The target is a DUF3558 domain-containing protein from Actinokineospora. The site consists mainly of strands and their neighboring loops, with a basic patch, several acidic residues, and aromatic and aliphatic side chains.

Target sequence: MSTTATTPVAAIDPCEWLPDSVVRELEITTPARPKKLKAGASCRWRAEKPVIADSFSIDITYYQDRGLTDFKGDQPRTPVRVGQHEGFQTLDDSKTGCVVALGLTDTSSVDIYVLGGPESQWCATANTVANQVESKVP

The binder is a nanobody (VHH), starting from this sequence: EVQLVESGGRLVRTGGSLRLSCAASGSPVRDYYVGWFRQAPGKEREVVALILDGDDETWHADFVKGRFTISRDNAKNTVYLQMNSLKPEDTAVYYCAAREGPFSLDYWGQGTQVTVSS

Structure prediction before any mutation:
């Protein structure tokens, strides 16, 4: 007789979701840096560029207890679909970057946040990352 | 949660310097993205500079490049904005804000007025 095990939030590690090929393609210059959240887990990568204005970071954040309807940003949202996941893209409230948010369940989600760099690349980079990690999200 | 109080805004002449302080209480400020923002009358609020959580990496808007510098003193739980070579167009209310992620700024100070006279 087999039993189904439930994976706890502590075992979810977004740092394992970004493929090495994408790290190289985006010219990431730092190691993946995990960050613990109250109900979730996050990971940051950074591309440091000679021109500081071109430097950017990528945060991938798993929210165990926040679905898409719980999202509190105030910028216009554009619907997106990444693989089998519905979501949206939006600028952050400070207009310094772009978020692609993907719904996992009614009460859980994943955000891909690109901060900094050329404005024309914020959402493009966020969507590239979302498409590359979609198959790894729970 | 974190509470933020800005200070240091005042009247200065063009070409002058000023340091703003954002004192945090309730939580270590190093655990948050912290930013300085400004809003001039009739304009939208705009980001001036950010300091990232944990690693002291910073970002500065192009319009302040070389003139303003964000920094953090973890022992005083305070974030600073050093403002040099001030111009009349820098006149604004300056706010600090701390956030846990990109989706909202969760904690704002009340603002401090900077006025740059010609």
């Amino acid at each position: 007789m087999s039993t189904t095990a439930t994976t706890p939030v502590a075992a979810i590690d977004p740092c394992e979701w970004l493929p090495d090929s994408v790290v190289r393609e985006l010219e990431i210059t730092t190691p993946a840096r995990p960050k613990k959240l109250k109900a979730g887990a996050s990971c940051r990568w950074r591309a440091e560029k000679p021109v500081i204005a071109d430097s950017f970071s990528i945060d991938i954040t798993y929210y165990q207890d926040r679905g898409l309807t719980d999202f509190k940003g105030d910028q216009p949202r554009t619907p997106v679909r990444v693989g089998q996941h519905e979501g949206f893209q939006t600028l952050d409230d400070s207009k310094t970057g772009c978020v692609v948010a993907l719904g996992l369940t009614d009460t859980s989600s994943v955000d891909i946040y690109v901060l900094g760099g050329p404005e024309s690349q914020w959402c493009a980079t966020a969507n590239t990352v979302a498409n590359q990690v979609e198959s790894k999200v729970p | 949660e974190v509470q933020l109080v800005e200070s240091g805004g005042r009247l200065v002449r063009t070409g002058g310097s000023l340091r703003l302080s954002c004192a945090a209480s309730g939580s270590p400020v190093r655990d948050y993205y912290v930013g300085w923002f400004r809003q001039a009358p009739g304009k939208e609020r705009e980001v001036v500079a950010l300091i990232l959580d944990g690693d002291d990496e910073t970002w500065h808007a192009d319009f302040v490049k070389g003139r303003f510098t964000i920094s953090r003193d973890n022992a005083k739980n305070t974030v600073y904005l050093q403002m040099n070579s001030l111009k009349p167009e820098d006149t604004a209310v300056y706010y600090c804000a701390a956030r846990e992620g990109p989706f909202s700024l969760d904690y704002w100070g009340q603002g401090t007025q900077v006025t740059v006279s010609s």

Every structure here is modeled, and every binding outcome is a prediction drawn from those models, not a measurement. Residues are numbered sequentially along each chain, not by an antibody scheme. All mutations are in the binder, whose binding loops are CDR1, CDR2 and CDR3. Each variant is built from and compared with the best design so far.

What affinity change is expected from Leu52 to Tyr in CDR2, with Arg99 to Tyr and Pro102 to Tyr in CDR3?

Result: A predicted decrease. Originally, Leu52 rests on target Leu115, Arg99 forms a salt bridge with target Asp92, and Pro102 lies against target Asp92, Val99 and Tyr113. The variant cannot be placed reliably, so its contacts offer no explanation. The starting design stays.

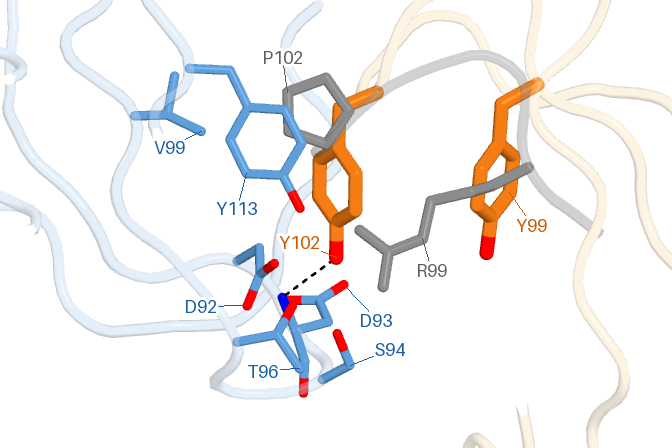
Pro102 to Tyr and Arg99 to Tyr near target Asp92, Val99 and Tyr113, with old side chains gray, new ones orange and target residues blue. Dashes in these pictures mark polar contacts in a single prediction; some don't hold up in repeat predictions, and the text doesn't count them.

How is binding expected to compare after Leu52 to Ile, Asp53 to Pro and Glu57 to Ile, all in CDR2?

Result: Likely comparable, so the starting design stays. Salt bridges to target Lys35, Arg44 and Arg46 disappear. In a shifted pose, Ile52 and Pro53 press against target Arg44, Pro53 makes a backbone hydrogen bond to it, and binder Leu105 reaches target Lys72. These gains may offset the lost charge pairs.

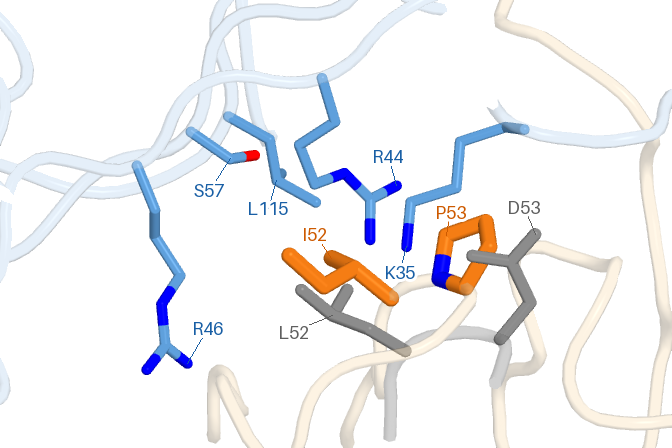
Asp53 to Pro and Leu52 to Ile near target Lys35, Arg44 and Leu115.

How do Leu50 to Val in CDR2 and Phe103 to Leu in CDR3 alter the interaction?

Result: The predicted interaction is greatly enhanced, and both mutations carry forward. Phe103 lay against target Phe71 and Asp111. Leu103 nestles among target Phe71, Phe88, Thr90 and Val99, with a backbone-to-backbone hydrogen bond to target Lys72. Position 50 goes from marginal contact to none that persists. Leucine plausibly fits this largely nonpolar pocket better than a rigid ring, though the two mutations are not tested separately.

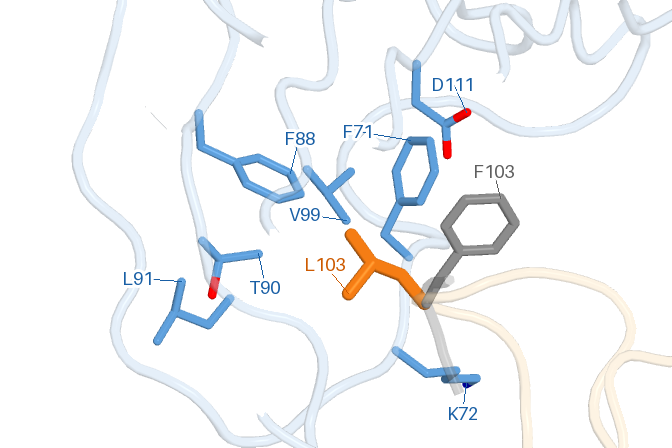
Phe103 to Leu near target Phe71, Lys72, Phe88, Thr90 and Val99.

What is the expected affinity change for Leu52 to Trp and Asp53 to Ser in CDR2, with Gly101 to Ser in CDR3?

Result: A computed decrease. Trp52 adds contact with target Leu115, and Ser101 hydrogen-bonds to target Tyr63 and Arg66. Ser53, however, gives up salt bridges to target Lys35 and Arg44 and the backbone hydrogen bond to that arginine, which may outweigh the additions.

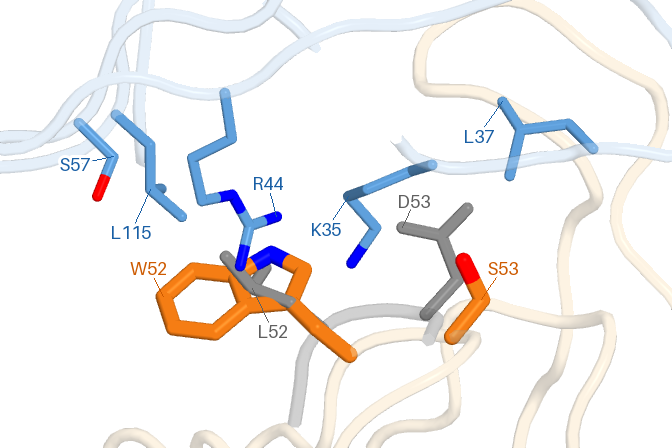
Asp53 to Ser and Leu52 to Trp near target Lys35, Arg44 and Leu115.

How should the CDR2 pair Asp55 to Phe and Glu57 to Arg compare with the best design so far?

Result: Predicted binding is comparable, and neither mutation is kept. Both acids lose their salt bridges, as does binder Asp53 when the pose shifts. In possible compensation, Phe55 leans on target Arg46, Arg57 hydrogen-bonds to the target backbone despite that arginine's nearby charge, and binder Asp31 pairs with target Arg33.

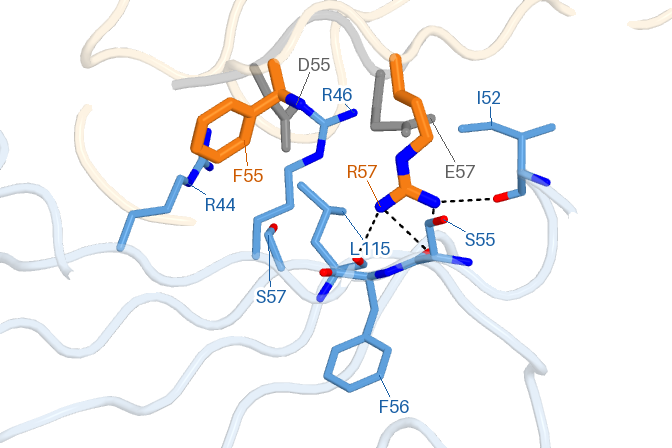
Glu57 to Arg and Asp55 to Phe near target Arg44, Arg46 and Leu115, with the old binder laid onto the new pose.

What happens to the interaction with Glu57 to Asp in CDR2, plus Leu103 to Gln and Ser104 to Tyr in CDR3?

Result: The modeled interaction is diminished. Gln103 hydrogen-bonds to target Tyr63 and Asp111 but leaves target Phe88, Thr90 and Val99, suggesting that polar bonds poorly replace the nonpolar fit. Tyr104 trades a hydrogen bond to target Arg66 for packing, while Asp57 pairs with target Arg33 instead of Arg46.

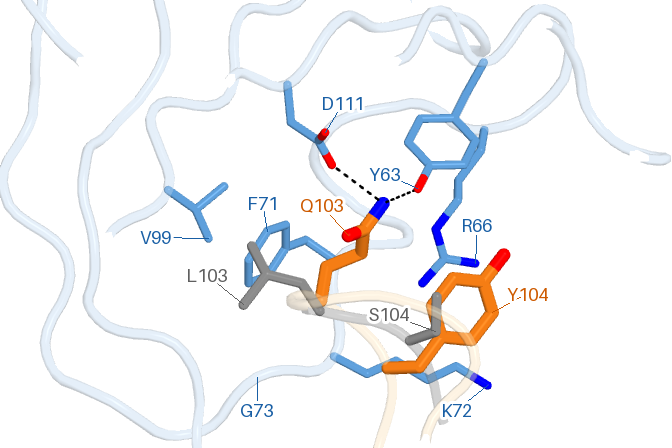
Leu103 to Gln and Ser104 to Tyr near target Tyr63, Arg66, Phe71 and Asp111.

What affinity change is expected from Pro102 to Val and Leu103 to Ser in CDR3?

Result: A predicted decrease. Val102 meets target Tyr63 instead of Val99 and Tyr113. Ser103 lies against target Asp92, without leucine's pocket contacts or backbone hydrogen bond. Serine is probably too small and polar here, and removing proline may also loosen the loop.

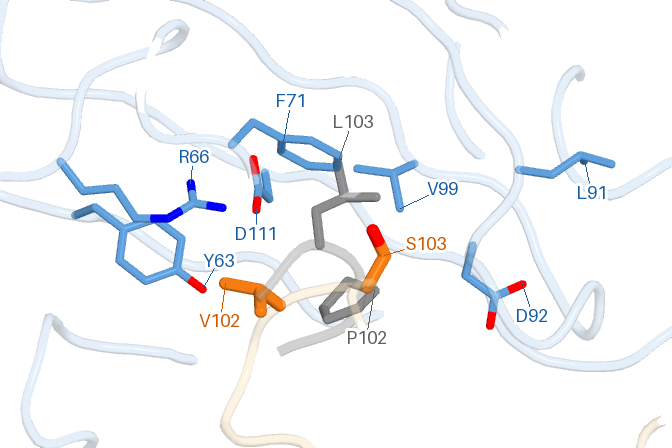
Leu103 to Ser and Pro102 to Val near target Tyr63, Phe71, Asp92 and Val99.

What binding outcome is expected from Pro102 to Tyr and Leu103 to Val?

Result: Likely impaired. Tyr102 hydrogen-bonds to target Ser42, Asp59 and Thr61, but binder Tyr33 loses its own bond to that aspartate. Val103 keeps target Phe71 yet misses Phe88, Thr90 and Val99. Being nonpolar may not suffice at position 103 without leucine's reach.

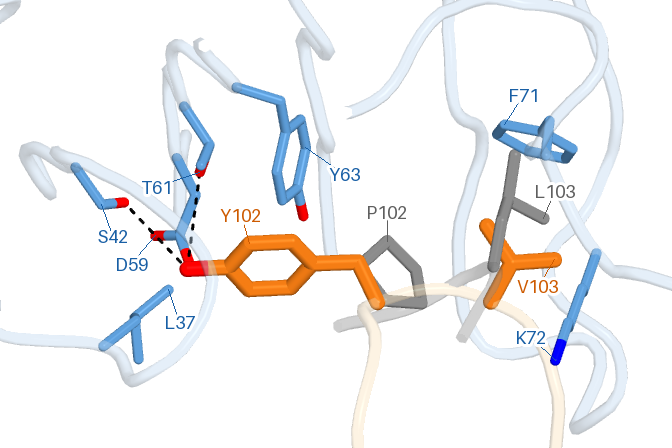
Leu103 to Val and Pro102 to Tyr near target Ser42, Asp59, Thr61 and Phe71.

How do Leu52 to Trp and Asp55 to Tyr in CDR2, with Pro102 to Leu in CDR3, alter the interaction?

Result: The predicted interaction is greatly diminished. Trp52 adds target Leu115, but Tyr55 exchanges a salt bridge with target Arg44 for packing against Arg33, and Leu102 leaves target Val99 and Tyr113 for Tyr63. The pose shifts and binder Leu103 loses its backbone bond to target Lys72, so the added bulk may unseat CDR3.

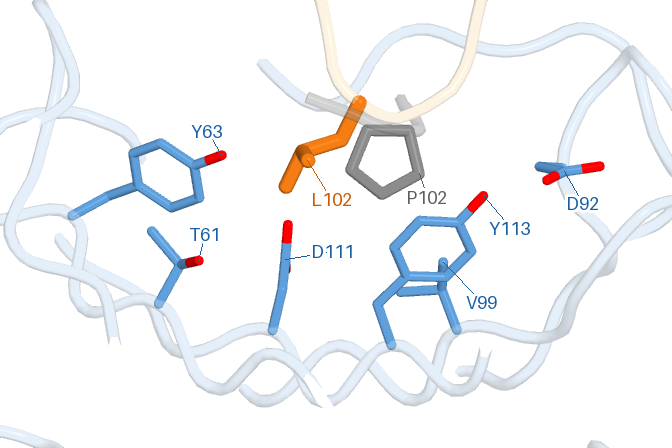
Pro102 to Leu near target Tyr63, Val99 and Tyr113.

What is the expected affinity change for Glu57 to Gln in CDR2 and Leu103 to Phe in CDR3?

Result: A large computed decrease. Gln57 makes a neutral hydrogen bond to target Arg46 in place of a salt bridge. Of leucine's partners, Phe103 retains only target Phe71. This supports a preference for leucine, although the lost charge may contribute.

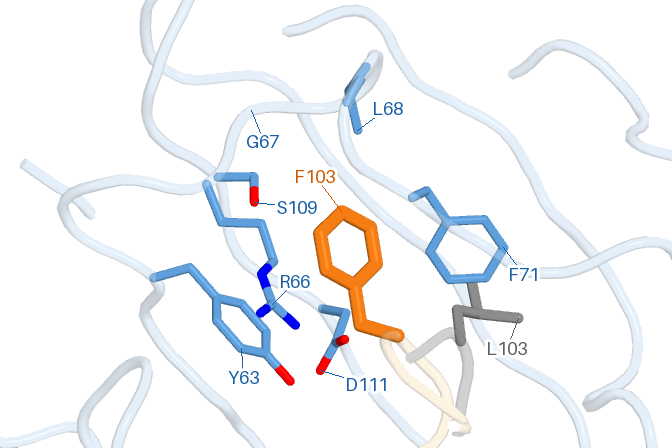
Leu103 to Phe near target Tyr63, Phe71 and Asp111.

How is binding expected to compare after Asp55 to Trp in CDR2, with Arg99 to Thr and Leu105 to Trp in CDR3?

Result: Likely much impaired. The mutations remove the charges through which Asp55 paired with target Arg44 and Arg99 with target Asp92, while Leu105 only grazed target Lys72. No dependable pose emerges, so blaming the lost salt bridges or the bulky tryptophans remains conjecture.

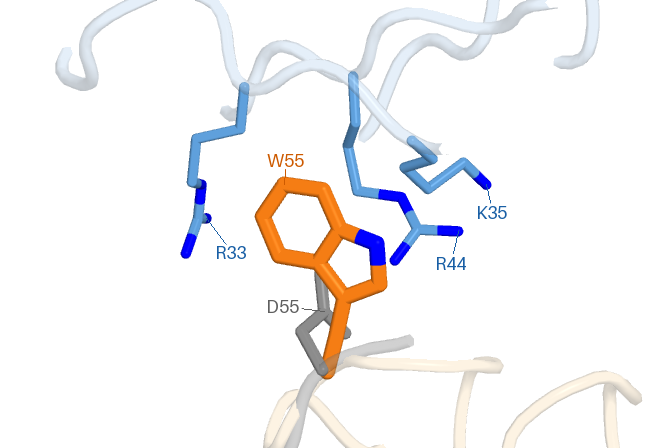
Asp55 to Trp near target Arg33, Lys35 and Arg44, with the variant laid onto the earlier design's pose.

What happens to the interaction with Val50 to Leu in CDR2, plus Glu100 to Gln and Leu105 to Glu in CDR3?

Result: The modeled interaction is enhanced, and all three mutations carry forward. Leu50 reaches target Thr96, where the shorter valine had no lasting contact. Position 100 still lacks a steady partner, and position 105 still only brushes target Lys72. The added packing may help, but the contacts reveal little about the two charge changes.

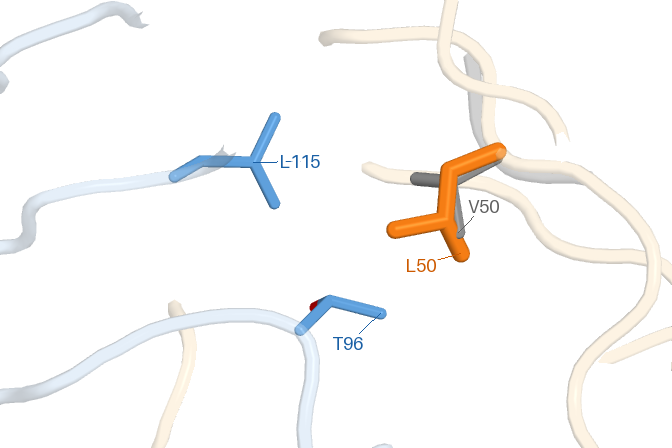
Val50 to Leu near target Thr96 and Leu115.

What affinity change is expected from Asp55 to Ile in CDR2 and Leu103 to Thr in CDR3?

Result: A large predicted decrease. Ile55 cannot form aspartate's salt bridges with target Arg33 and Arg44. Thr103 keeps only target Phe71, losing the rest of the pocket and the backbone hydrogen bond. Both loops appear to lose their hold together.

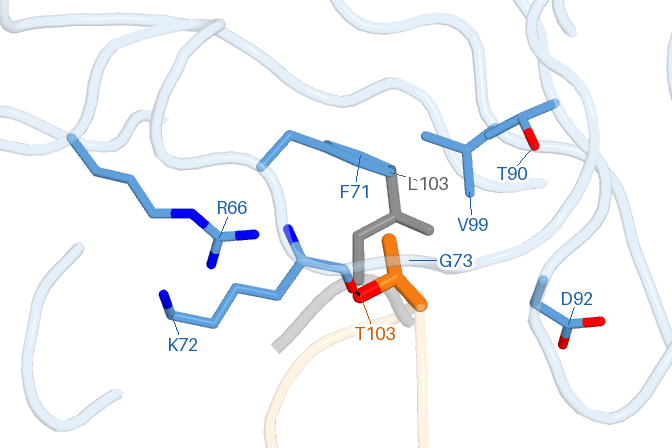
Leu103 to Thr near target Phe71, Lys72, Thr90 and Val99.

How should Tyr33 to Lys in CDR1, Leu52 to Thr in CDR2 and Ser104 to Asp in CDR3 compare with the best design so far?

Result: Binding is predicted to be impaired. Lys33 and Asp104 turn hydrogen bonds into salt bridges with target Asp59 and Arg66, respectively. However, Lys33 sits near target Lys35 and Arg44, Thr52 scarcely reaches target Arg44 and Leu115, and binder Asp55 loses target Arg33. Repulsion and lost packing may outweigh the new charge pairs.

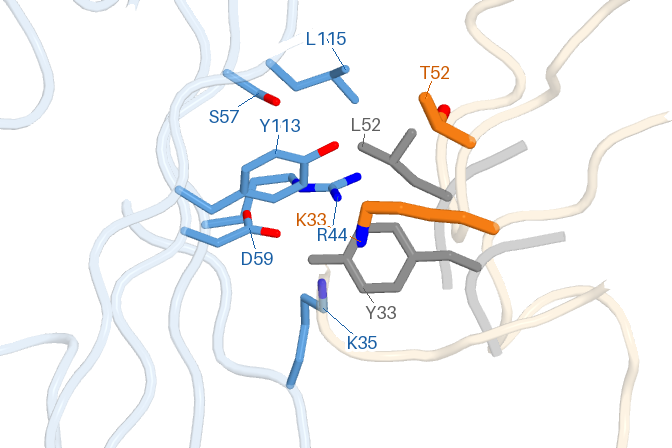
Tyr33 to Lys and Leu52 to Thr near target Lys35, Arg44, Asp59 and Leu115.

How do Leu52 to Gly and Asp53 to Asn in CDR2 alter the interaction?

Result: The computed interaction is diminished. Glycine has no side chain to lay against target Arg44 and Leu115. Asn53 hydrogen-bonds to target Lys35 but lacks aspartate's links to target Arg44, and binder Asp55 again loses target Arg33. Leu52 may help hold this loop against the basic patch.

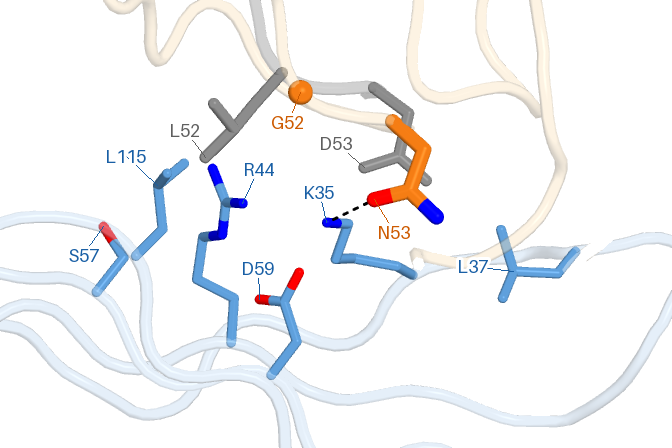
Asp53 to Asn and Leu52 to Gly near target Lys35, Arg44 and Leu115.

What is the expected affinity change for Asp53 to Asn and Glu57 to Asp in CDR2?

Result: A predicted increase, and both mutations carry forward. Asn53 gives up two salt bridges but holds target Arg44 through backbone and side-chain hydrogen bonds, and puts no negative charge beside target Asp59. Asp57 pairs with target Arg33 instead of Arg46, while still resting on the latter. Reduced repulsion may help. The contrast with the preceding variant suggests that Gly52 was costly there, that Asp57 helps here, or both.

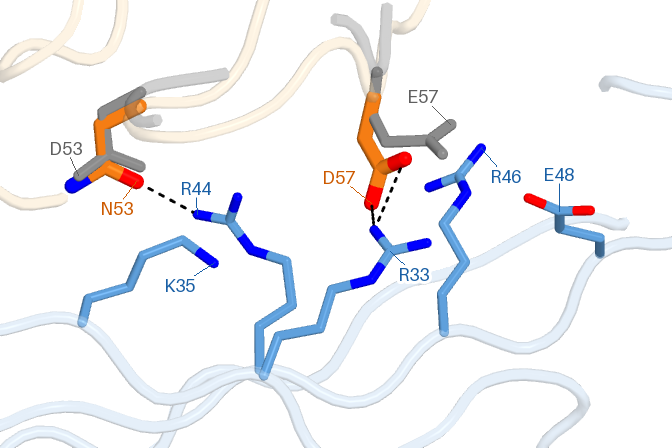
Asp53 to Asn and Glu57 to Asp near target Arg33, Arg44 and Arg46.

What binding outcome is expected from Asn53 to Tyr in CDR2 and Pro102 to Ile in CDR3?

Result: Likely impaired. Tyr53 gains target Lys35, Leu37 and Ser42 but loses the side-chain hydrogen bond to target Arg44. Ile102 keeps proline's partners and also touches target Asp92, whose salt bridge with binder Arg99 disappears. The extra packing seems not to repay these polar losses.

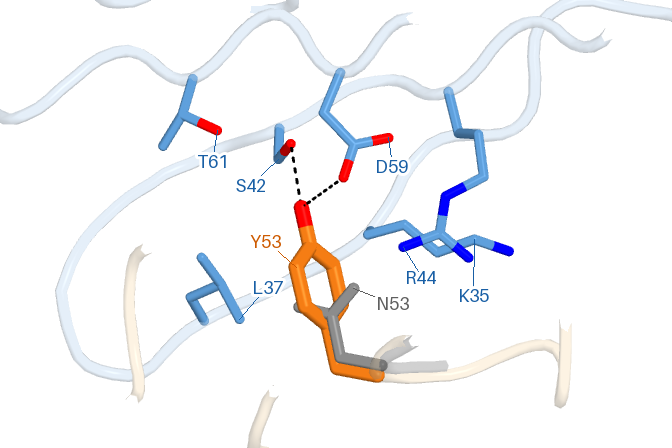
Asn53 to Tyr near target Lys35, Leu37, Ser42 and Arg44.

The best design overall is the variant that added Asp53 to Asn and Glu57 to Asp. It also differs from the start by Glu100 to Gln, Phe103 to Leu and Leu105 to Glu. Its interface is confidently modeled, and its predicted binding is far better than that of the start.

Final sequence: EVQLVESGGRLVRTGGSLRLSCAASGSPVRDYYVGWFRQAPGKEREVVALILNGDDDTWHADFVKGRFTISRDNAKNTVYLQMNSLKPEDTAVYYCAARQGPLSEDYWGQGTQVTVSS

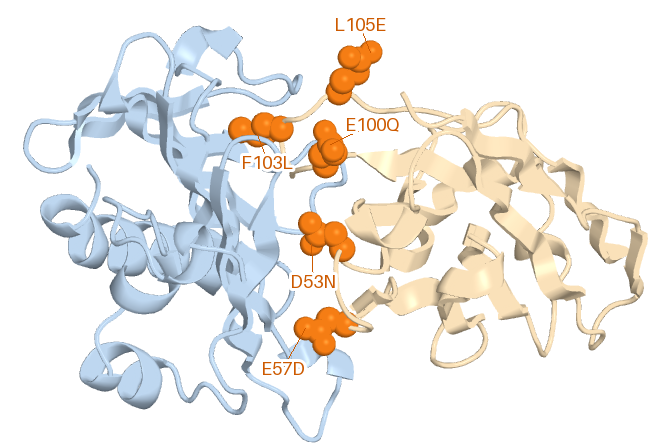
The final complex, with the target pale blue, the binder pale orange and side chains that differ from the start as orange spheres.

Because every variant combines mutations, preferences at single positions are inferences. In CDR3, the predictions favor a medium-sized aliphatic side chain, Leu103, among target Phe71, Phe88, Thr90 and Val99, with its backbone bonded to target Lys72. They also favor compact Pro102 against target Val99 and Tyr113, positive Arg99 opposite target Asp92, and small, polar Ser104 beside target Arg66.

In CDR2, they favor acidic Asp55 and Asp57 facing the target's basic patch of Arg33, Lys35, Arg44 and Arg46, with neutral Asn53 where target Asp59 lies close. Aliphatic Leu52 covers target Arg44 and Leu115, and binder Leu50 and Trp59 meet target Thr96. In CDR1, Tyr33 supplies an uncharged hydrogen bond to target Asp59 and packing against target Tyr113.

The predictions argue against aromatic, shorter or polar residues at binder position 103, replacing Pro102 or Arg99, very small or aromatic residues at 52, a positive charge at 33, and removing the acid at 55 without compensating contacts.